Student: This site offers greasy side chains on a helix, beside an exposed strand edge flanked by charges. How can a minibinder cover the nonpolar surface while satisfying the polar groups? The target is a Streptomyces DUF5753 domain-containing protein.

Its sequence is: MDPLMSFEDVAEYEHVYANALVPGLLQTPDYALALHRVQDVRADADVIADKVDARIKRQAILERSPALHLWVVLDDAVLRRPIGGPDVMSAQIDHLSAMAQRPNVDIQVLKFAAGAHAAGSGGHFLILGRDDEKNPLNSMNVVYLELHKRGLYLDAPTEVQSYKLMFDYLRSQAADTSNSVELLAAARQELIR

The starting binder, with 63 residues, is: MKKAIKRIFELMMKIFFLGVHILIFDENSVEPYKDDNMSEENKKEYKKLLKELEELYRKFFRR

Predicted structure:
Amino acid sequence: MDPLMSFEDVAEYEHVYANALVPGLLQTPDYALALHRVQDVRADADVIADKVDARIKRQAILERSPALHLWVVLDDAVLRRPIGGPDVMSAQIDHLSAMAQRPNVDIQVLKFAAGAHAAGSGGHFLILGRDDEKNPLNSMNVVYLELHKRGLYLDAPTEVQSYKLMFDYLRSQAADTSNSVELLAAARQELIR
Amino acid sequence: MKKAIKRIFELMMKIFFLGVHILIFDENSVEPYKDDNMSEENKKEYKKLLKELEELYRKFFRR
Repeated sequence: MDPLMSFEDVAEYEHVYANALVPGLLQTPDYALALHRVQDVRADADVIADKVDARIKRQAILERSPALHLWVVLDDAVLRRPIGGPDVMSAQIDHLSAMAQRPNVDIQVLKFAAGAHAAGSGGHFLILGRDDEKNPLNSMNVVYLELHKRGLYLDAPTEVQSYKLMFDYLRSQAADTSNSVELLAAARQELIR
Repeated sequence: MKKAIKRIFELMMKIFFLGVHILIFDENSVEPYKDDNMSEENKKEYKKLLKELEELYRKFFRR
């Protein structure tokens, strides 16, 4: 758990490019458990269970009022890696399909066939924003980058704007939201074959 | 927990306002990335805010 919760608590929207892993706000408990078992090689089972529990409890921000608007571009690679095995990953994809039906959640799939994309070699990122034109001191625009054992928070306007432009192009290169639901279903079918 | 989450947000925004535009969180510490010059007066305020931020971070994001 990190200060990301503090920014998500006040954000109006969160935009996510996910290049390798299902975003934490959309993970099932079994997916999160499988992931943490591999990443926390030396941790006891109780420590891993606590981390999973904390991650799942954080997802409550999607149920608040007013709602957080979550927009995710999932790289095809996310769907091709069966973390936890085919059964766990199938349930994870079912959960993505269910979440895509929520009015405050948009999910797009960036297919490999799209070729080169706006994120290039940069990796995953999160943009968190709240825009208050009446009181600019209440506004917030921050980019979060998760690295090995580190989290970076960037607020410089030129850097934030660069990531916003990158995300705009990623959305234009990805399948639209309705086609992406079909792509999720197709990825699920590949797992059970 | 809710008070700490709000205070962390406030502290980070105040540090950003002082001209520190990158904050790096590792397991036990918060370090600014050097990217701006800061007046000596603002450096004193920054150090005070960073100390409180690190204290809260350690309490709630336990290593």

Tutor: The binder lays its first helix against the site and pairs its first strand with the target's. All structures and binding outcomes here are predicted from modelled complexes, not measured. Each step is compared with the incumbent, the best design so far.

Student: How does Met12→Asp + Phe61→Ala affect affinity?

Tutor: Predicted affinity decreases sharply, and no reliable complex emerges. Met12, in the first helix, lay against target Phe7 and Tyr153; Phe61, in the second, covered target Met1 and Asp2. Placing a charge among aromatics and removing a ring could both be costly.

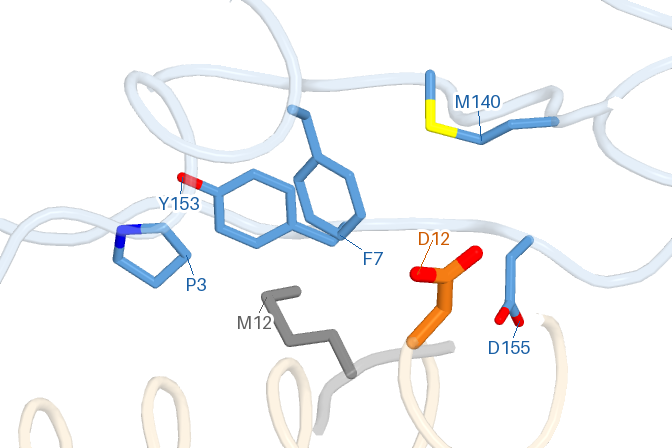
Met12→Asp near target Phe7 and Tyr153, with old side chains gray, new ones orange and target residues blue. Here and below, any dashes link polar atoms that lie close in one sampled model; the discussion ignores those that don't recur across predictions.

Student: Does Ile5→Val + Tyr57→Glu leave binding intact?

Tutor: No, it impairs predicted binding and leaves the pose uncertain. Ile5, in the first helix, touched target Ser6, and Tyr57, in the second, rested on target Pro3. Valine has less reach, and glutamate probably covers proline poorly.

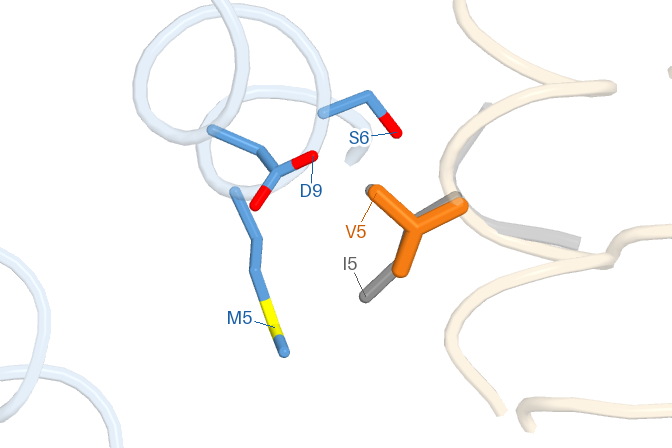
Ile5→Val beside target Met5, Ser6 and Asp9.

Student: Does Lys6→Gln + Ile24→Gly bind less or more avidly?

Tutor: Far less avidly in the prediction, with no settled pose. Helical Lys6 had no lasting target contact, whereas Ile24 lay against target Arg150 and Leu152. I suspect glycine, which removes that packing and can loosen a strand.

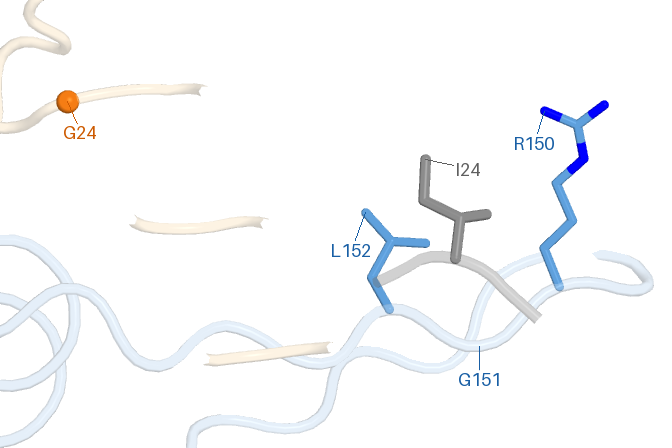
Ile24→Gly overlaid on the incumbent's pose, with target Arg150, Gly151 and Leu152.

Student: Would Ile22→Thr + Tyr33→Ile be affinity-maturing?

Tutor: Yes, it matures predicted affinity, giving a new incumbent. Threonine, branched and suited to strands like isoleucine, keeps the contact with target Leu154. Position 33, in the binder's second strand, makes no consistent target contact either way. The contacts don't explain the gain.

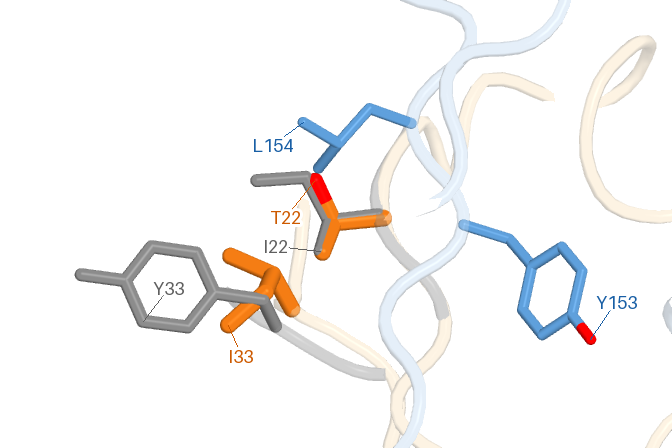
Ile22→Thr + Tyr33→Ile, with target Tyr153 and Leu154.

Student: What happens with Phe9→Ile + His21→Ile?

Tutor: Modelled binding deteriorates greatly, without a dependable pose. Helical Phe9 spanned target Ser6, Phe7, Val10 and Met140, while strand residue His21 hydrogen-bonded to target Asp155. Isoleucine offers neither a broad ring nor a polar side chain.

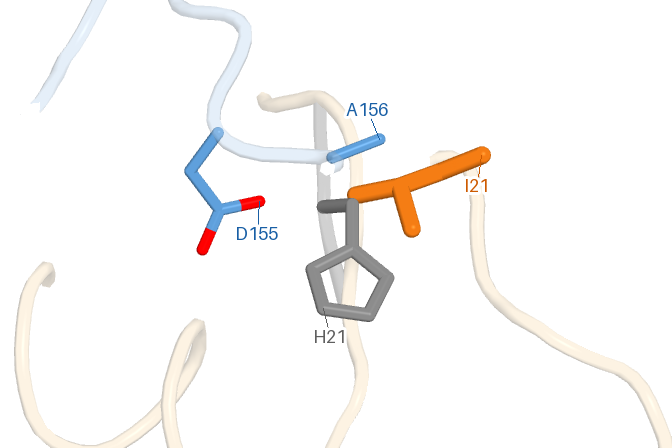
His21→Ile beside target Asp155 and Ala156.

Student: Does Val20→Asp + Leu23→Met + Asp26→Trp compromise binding?

Tutor: Yes, severely, the prediction says, and the pose is unresolved. Leu23 paired backbones with target Tyr153. In the flanking loops, Val20 grazed target Asp155, and Asp26 grazed target Lys149 and Arg150. Adding an acid near an acid and removing one near bases may both hurt.

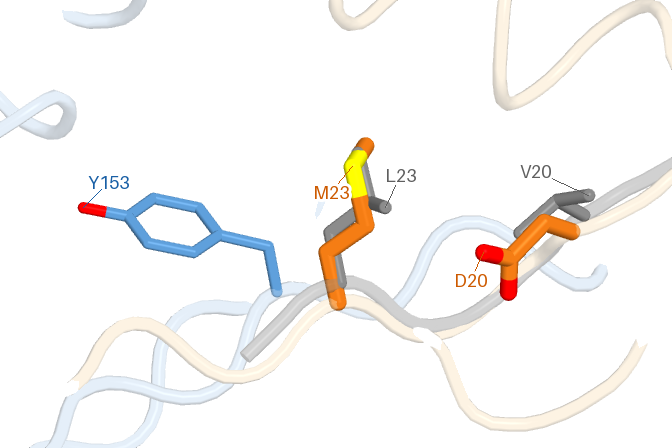
Leu23→Met and Val20→Asp, with target Tyr153.

Student: Evaluate Phe9→Ile + Met12→Asn + His21→Tyr.

Tutor: Computed affinity decreases steeply, with no trustworthy pose. Binder positions 9 and 12 both covered target Phe7, so shrinking one and making the other polar plausibly dismantles a shared patch. Replacing His21 beside target Asp155 may contribute.

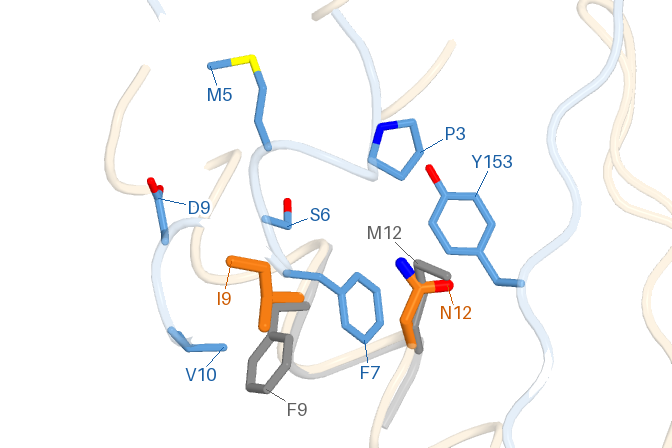
Phe9→Ile and Met12→Asn overlaid on the incumbent's pose, with target Phe7, Val10 and Tyr153.

Student: Is binding intact after Ile5→Val + Thr22→Ser + Phe25→Tyr?

Tutor: No, predicted binding is badly impaired, and the placement is doubtful. Strand residue Phe25 nestled against target Pro3 and Tyr153, its backbone bonded to target Gly151. A hydroxyl may fit poorly there, but the other substitutions also trim side chains touching target Met5, Ser6 and Leu154.

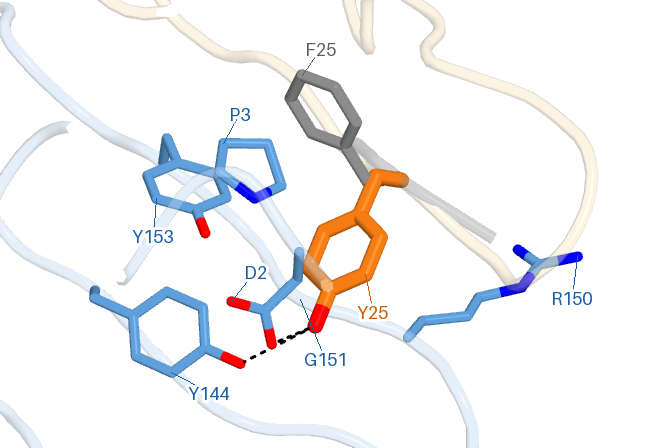
Phe25→Tyr among target Pro3, Gly151 and Tyr153.

Student: Is Phe9→Tyr + His21→Glu less or more avid than the incumbent?

Tutor: About equally avid in the model, so the incumbent stays. Tyr9 keeps phenylalanine's contacts. Glu21 retains the backbone bond to target Asp155 but loses histidine's additional hydrogen bond, suggesting that one is dispensable. Binder Phe16 also slips off target Phe7.

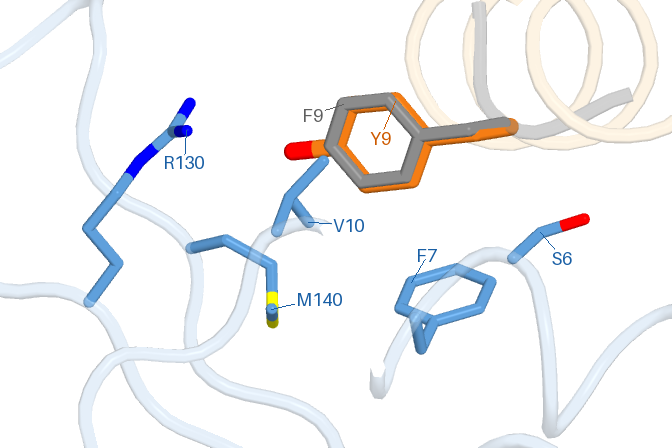
Phe9→Tyr beside target Ser6, Phe7, Val10 and Met140.

Student: Would Met1→Ser + Phe9→Tyr + Asp26→Glu mature affinity?

Tutor: Yes, predicted affinity rises, and all three carry forward. Ser1 gives up contact with the target's Met1, and Tyr9 preserves the ring's packing. Glu26, one methylene longer than aspartate, now forms a salt bridge with target Arg150. That is a plausible cause, though it isn't isolated.

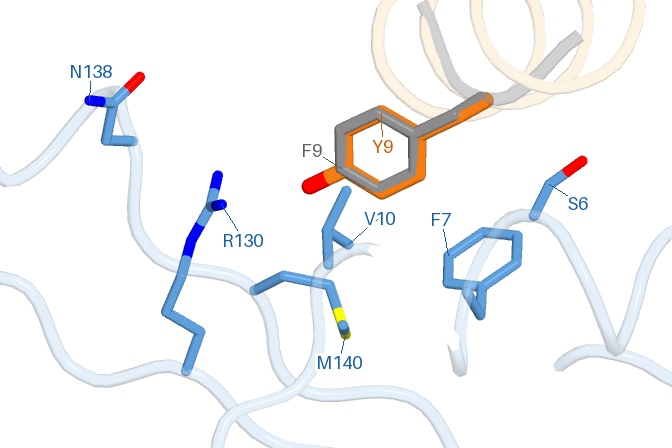
Phe9→Tyr with target Phe7, Val10, Arg130 and Met140.

Student: What happens when the binder carries His21→Arg + Leu23→Phe?

Tutor: Binding probably deteriorates, according to the model. Yet Arg21 gains a salt bridge to target Asp155, Phe23 adds packing against target Tyr153, and both backbone pairings survive. These contacts don't account for the decline.

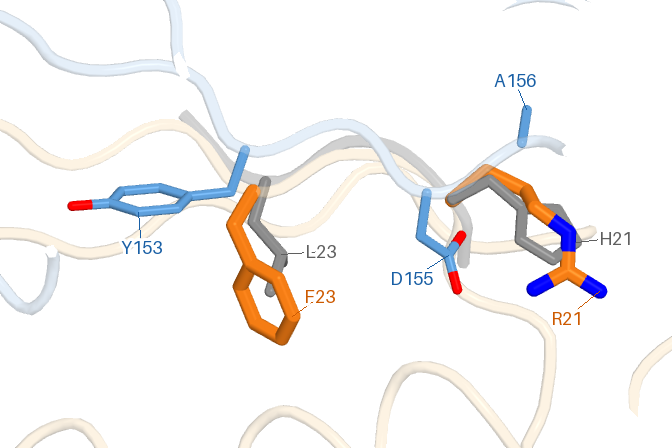
His21→Arg + Leu23→Phe beside target Tyr153, Asp155 and Ala156.

Student: Does Ile5→Leu + Tyr57→Phe + Phe60→Gln compromise binding?

Tutor: Yes, it compromises predicted binding. Leu5 keeps target Met5 and Ser6 but loses target Met1, which the second helix's Phe60 also brushed and Gln60 doesn't. Phe57 still covers target Pro3. Less cover for the target's terminus might matter.

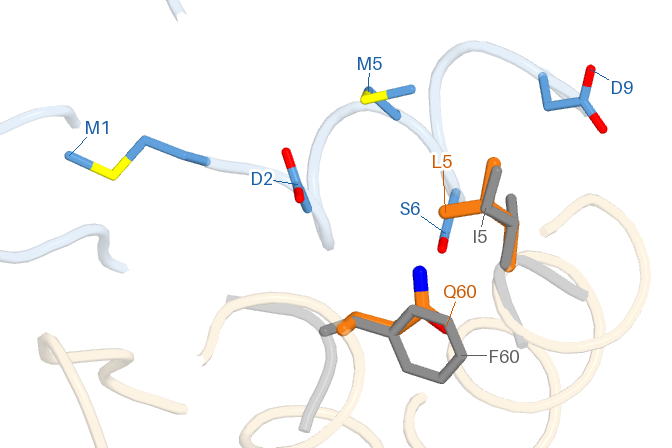
Ile5→Leu and Phe60→Gln near target Met1, Met5 and Ser6.

Student: Evaluate Leu23→Glu + Glu26→Arg.

Tutor: Expected affinity decreases greatly, and no convincing pose remains. Arg26 would put a positive charge where glutamate paired with target Arg150, while Glu23 would charge the strand beside target Tyr153. Either could disturb the pairing.

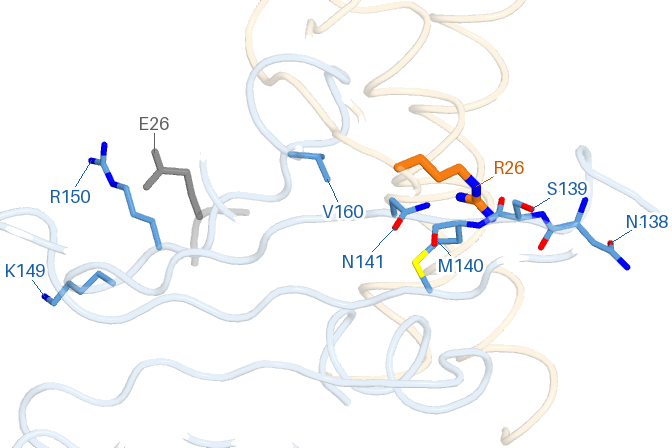
Glu26→Arg overlaid on the incumbent's pose, with target Lys149 and Arg150.

Student: Does Ile5→Asn + Ile8→Asn leave binding intact?

Tutor: No, modelled binding suffers heavily, with no clear pose. Ile5 touched target Met1, Met5 and Ser6; Ile8, a helical turn along, touched target Pro3 and Ser6. Two amides together may leave too little nonpolar surface.

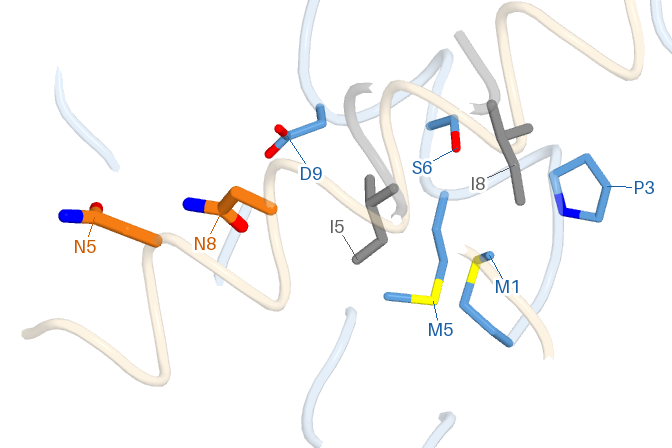
Ile5→Asn + Ile8→Asn overlaid on the incumbent's pose, with target Pro3, Met5 and Ser6.

Student: Does Tyr9→Phe + Phe16→Trp bind less or more avidly?

Tutor: Much less avidly, by prediction. Trp16, in the first helix, adds target Val142 to its neighbours Phe7, Tyr153 and Asp155. However, Phe9 loses target Met140, binder Ile5 loses target Met1, and binder Met13 loses target Phe7. Since Phe9 reached Met140 in earlier designs, the bulky indole may be displacing the helix.

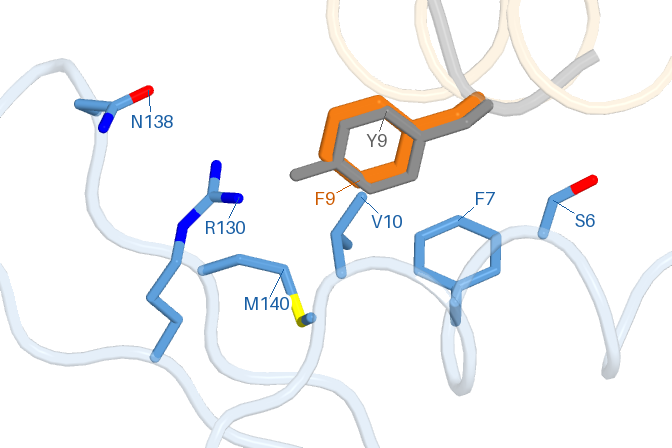
Tyr9→Phe beside target Phe7, Val10 and Met140.

Student: Would Ile8→Asn + His21→Arg count as affinity-maturing?

Tutor: Yes, computed affinity improves, making this the incumbent. Asn8 gives up target Pro3 but hydrogen-bonds to target Ser6. Arg21 keeps its backbone bond to target Asp155 and touches target Ala156, without a salt bridge this time. Binder Phe16 loses target Phe7. Both substitutions appeared in losing steps, so their effect seems to depend on what accompanies them; here Ile5 and Leu23 are retained.

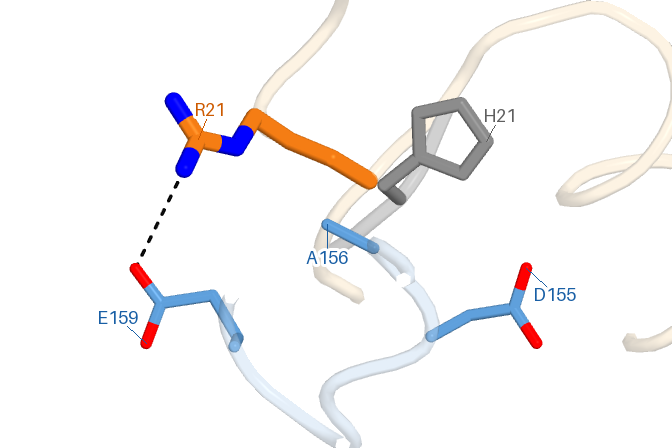
His21→Arg near target Asp155, Ala156 and Glu159.

Student: What happens with Ile5→Leu + Leu23→Ile + Phe60→Tyr?

Tutor: Predicted binding deteriorates greatly. Leu5 loses target Asp9, Ile23 keeps the backbone bond to target Tyr153, and Tyr60 sits more firmly against target Met1. Such modest contact changes don't explain so large a drop.

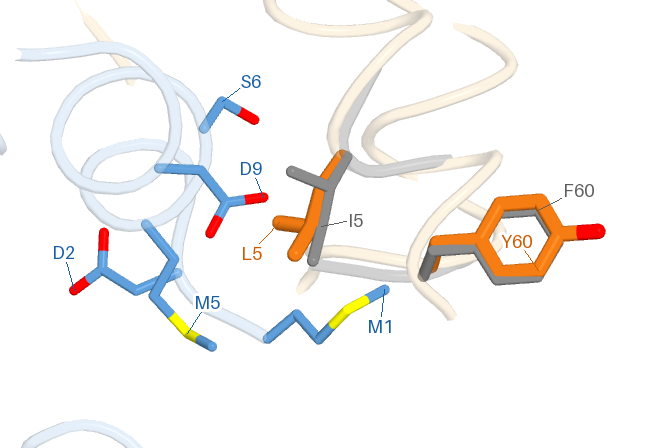
Ile5→Leu and Phe60→Tyr near target Met1, Ser6 and Asp9.

Student: Which design is best overall?

Tutor: The one carrying Met1→Ser + Ile8→Asn + Phe9→Tyr + His21→Arg + Ile22→Thr + Asp26→Glu + Tyr33→Ile. It is predicted to bind far better than the start, with a confidently modelled interface.

Its sequence is: SKKAIKRNYELMMKIFFLGVRTLIFEENSVEPIKDDNMSEENKKEYKKLLKELEELYRKFFRR

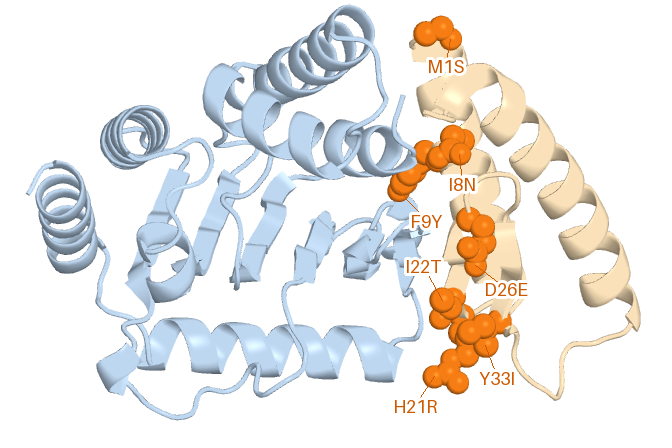
The final complex, with the target pale blue, the binder pale orange and side chains differing from the start as orange spheres.

Student: So what does this target want?

Tutor: The predictions favor a nonpolar helix face over target Phe7, Met140 and Tyr153: an aromatic ring at binder position 9, methionines at 12 and 13, and phenylalanine at 16. Around target Ser6, they favor Ile5 alongside a hydrogen-bonding Asn8.

They also favor a binder strand pairing backbones with target Asp155, Tyr153 and Gly151 through positions 21, 23 and 25. Position 21 accepts several polar side chains and 22 suits threonine, while Leu23, Ile24 and Phe25 stay hydrophobic. Glu26 meets target Arg150, and binder Tyr57 and Phe61 cover target Pro3.

They disfavor polar replacements at binder position 12, isoleucine at 9, tryptophan at 16, glycine at 24, losing the acid at 26, and each replacement tried for Ile5 or Leu23. Because substitutions always came in groups, these individual preferences remain inferences.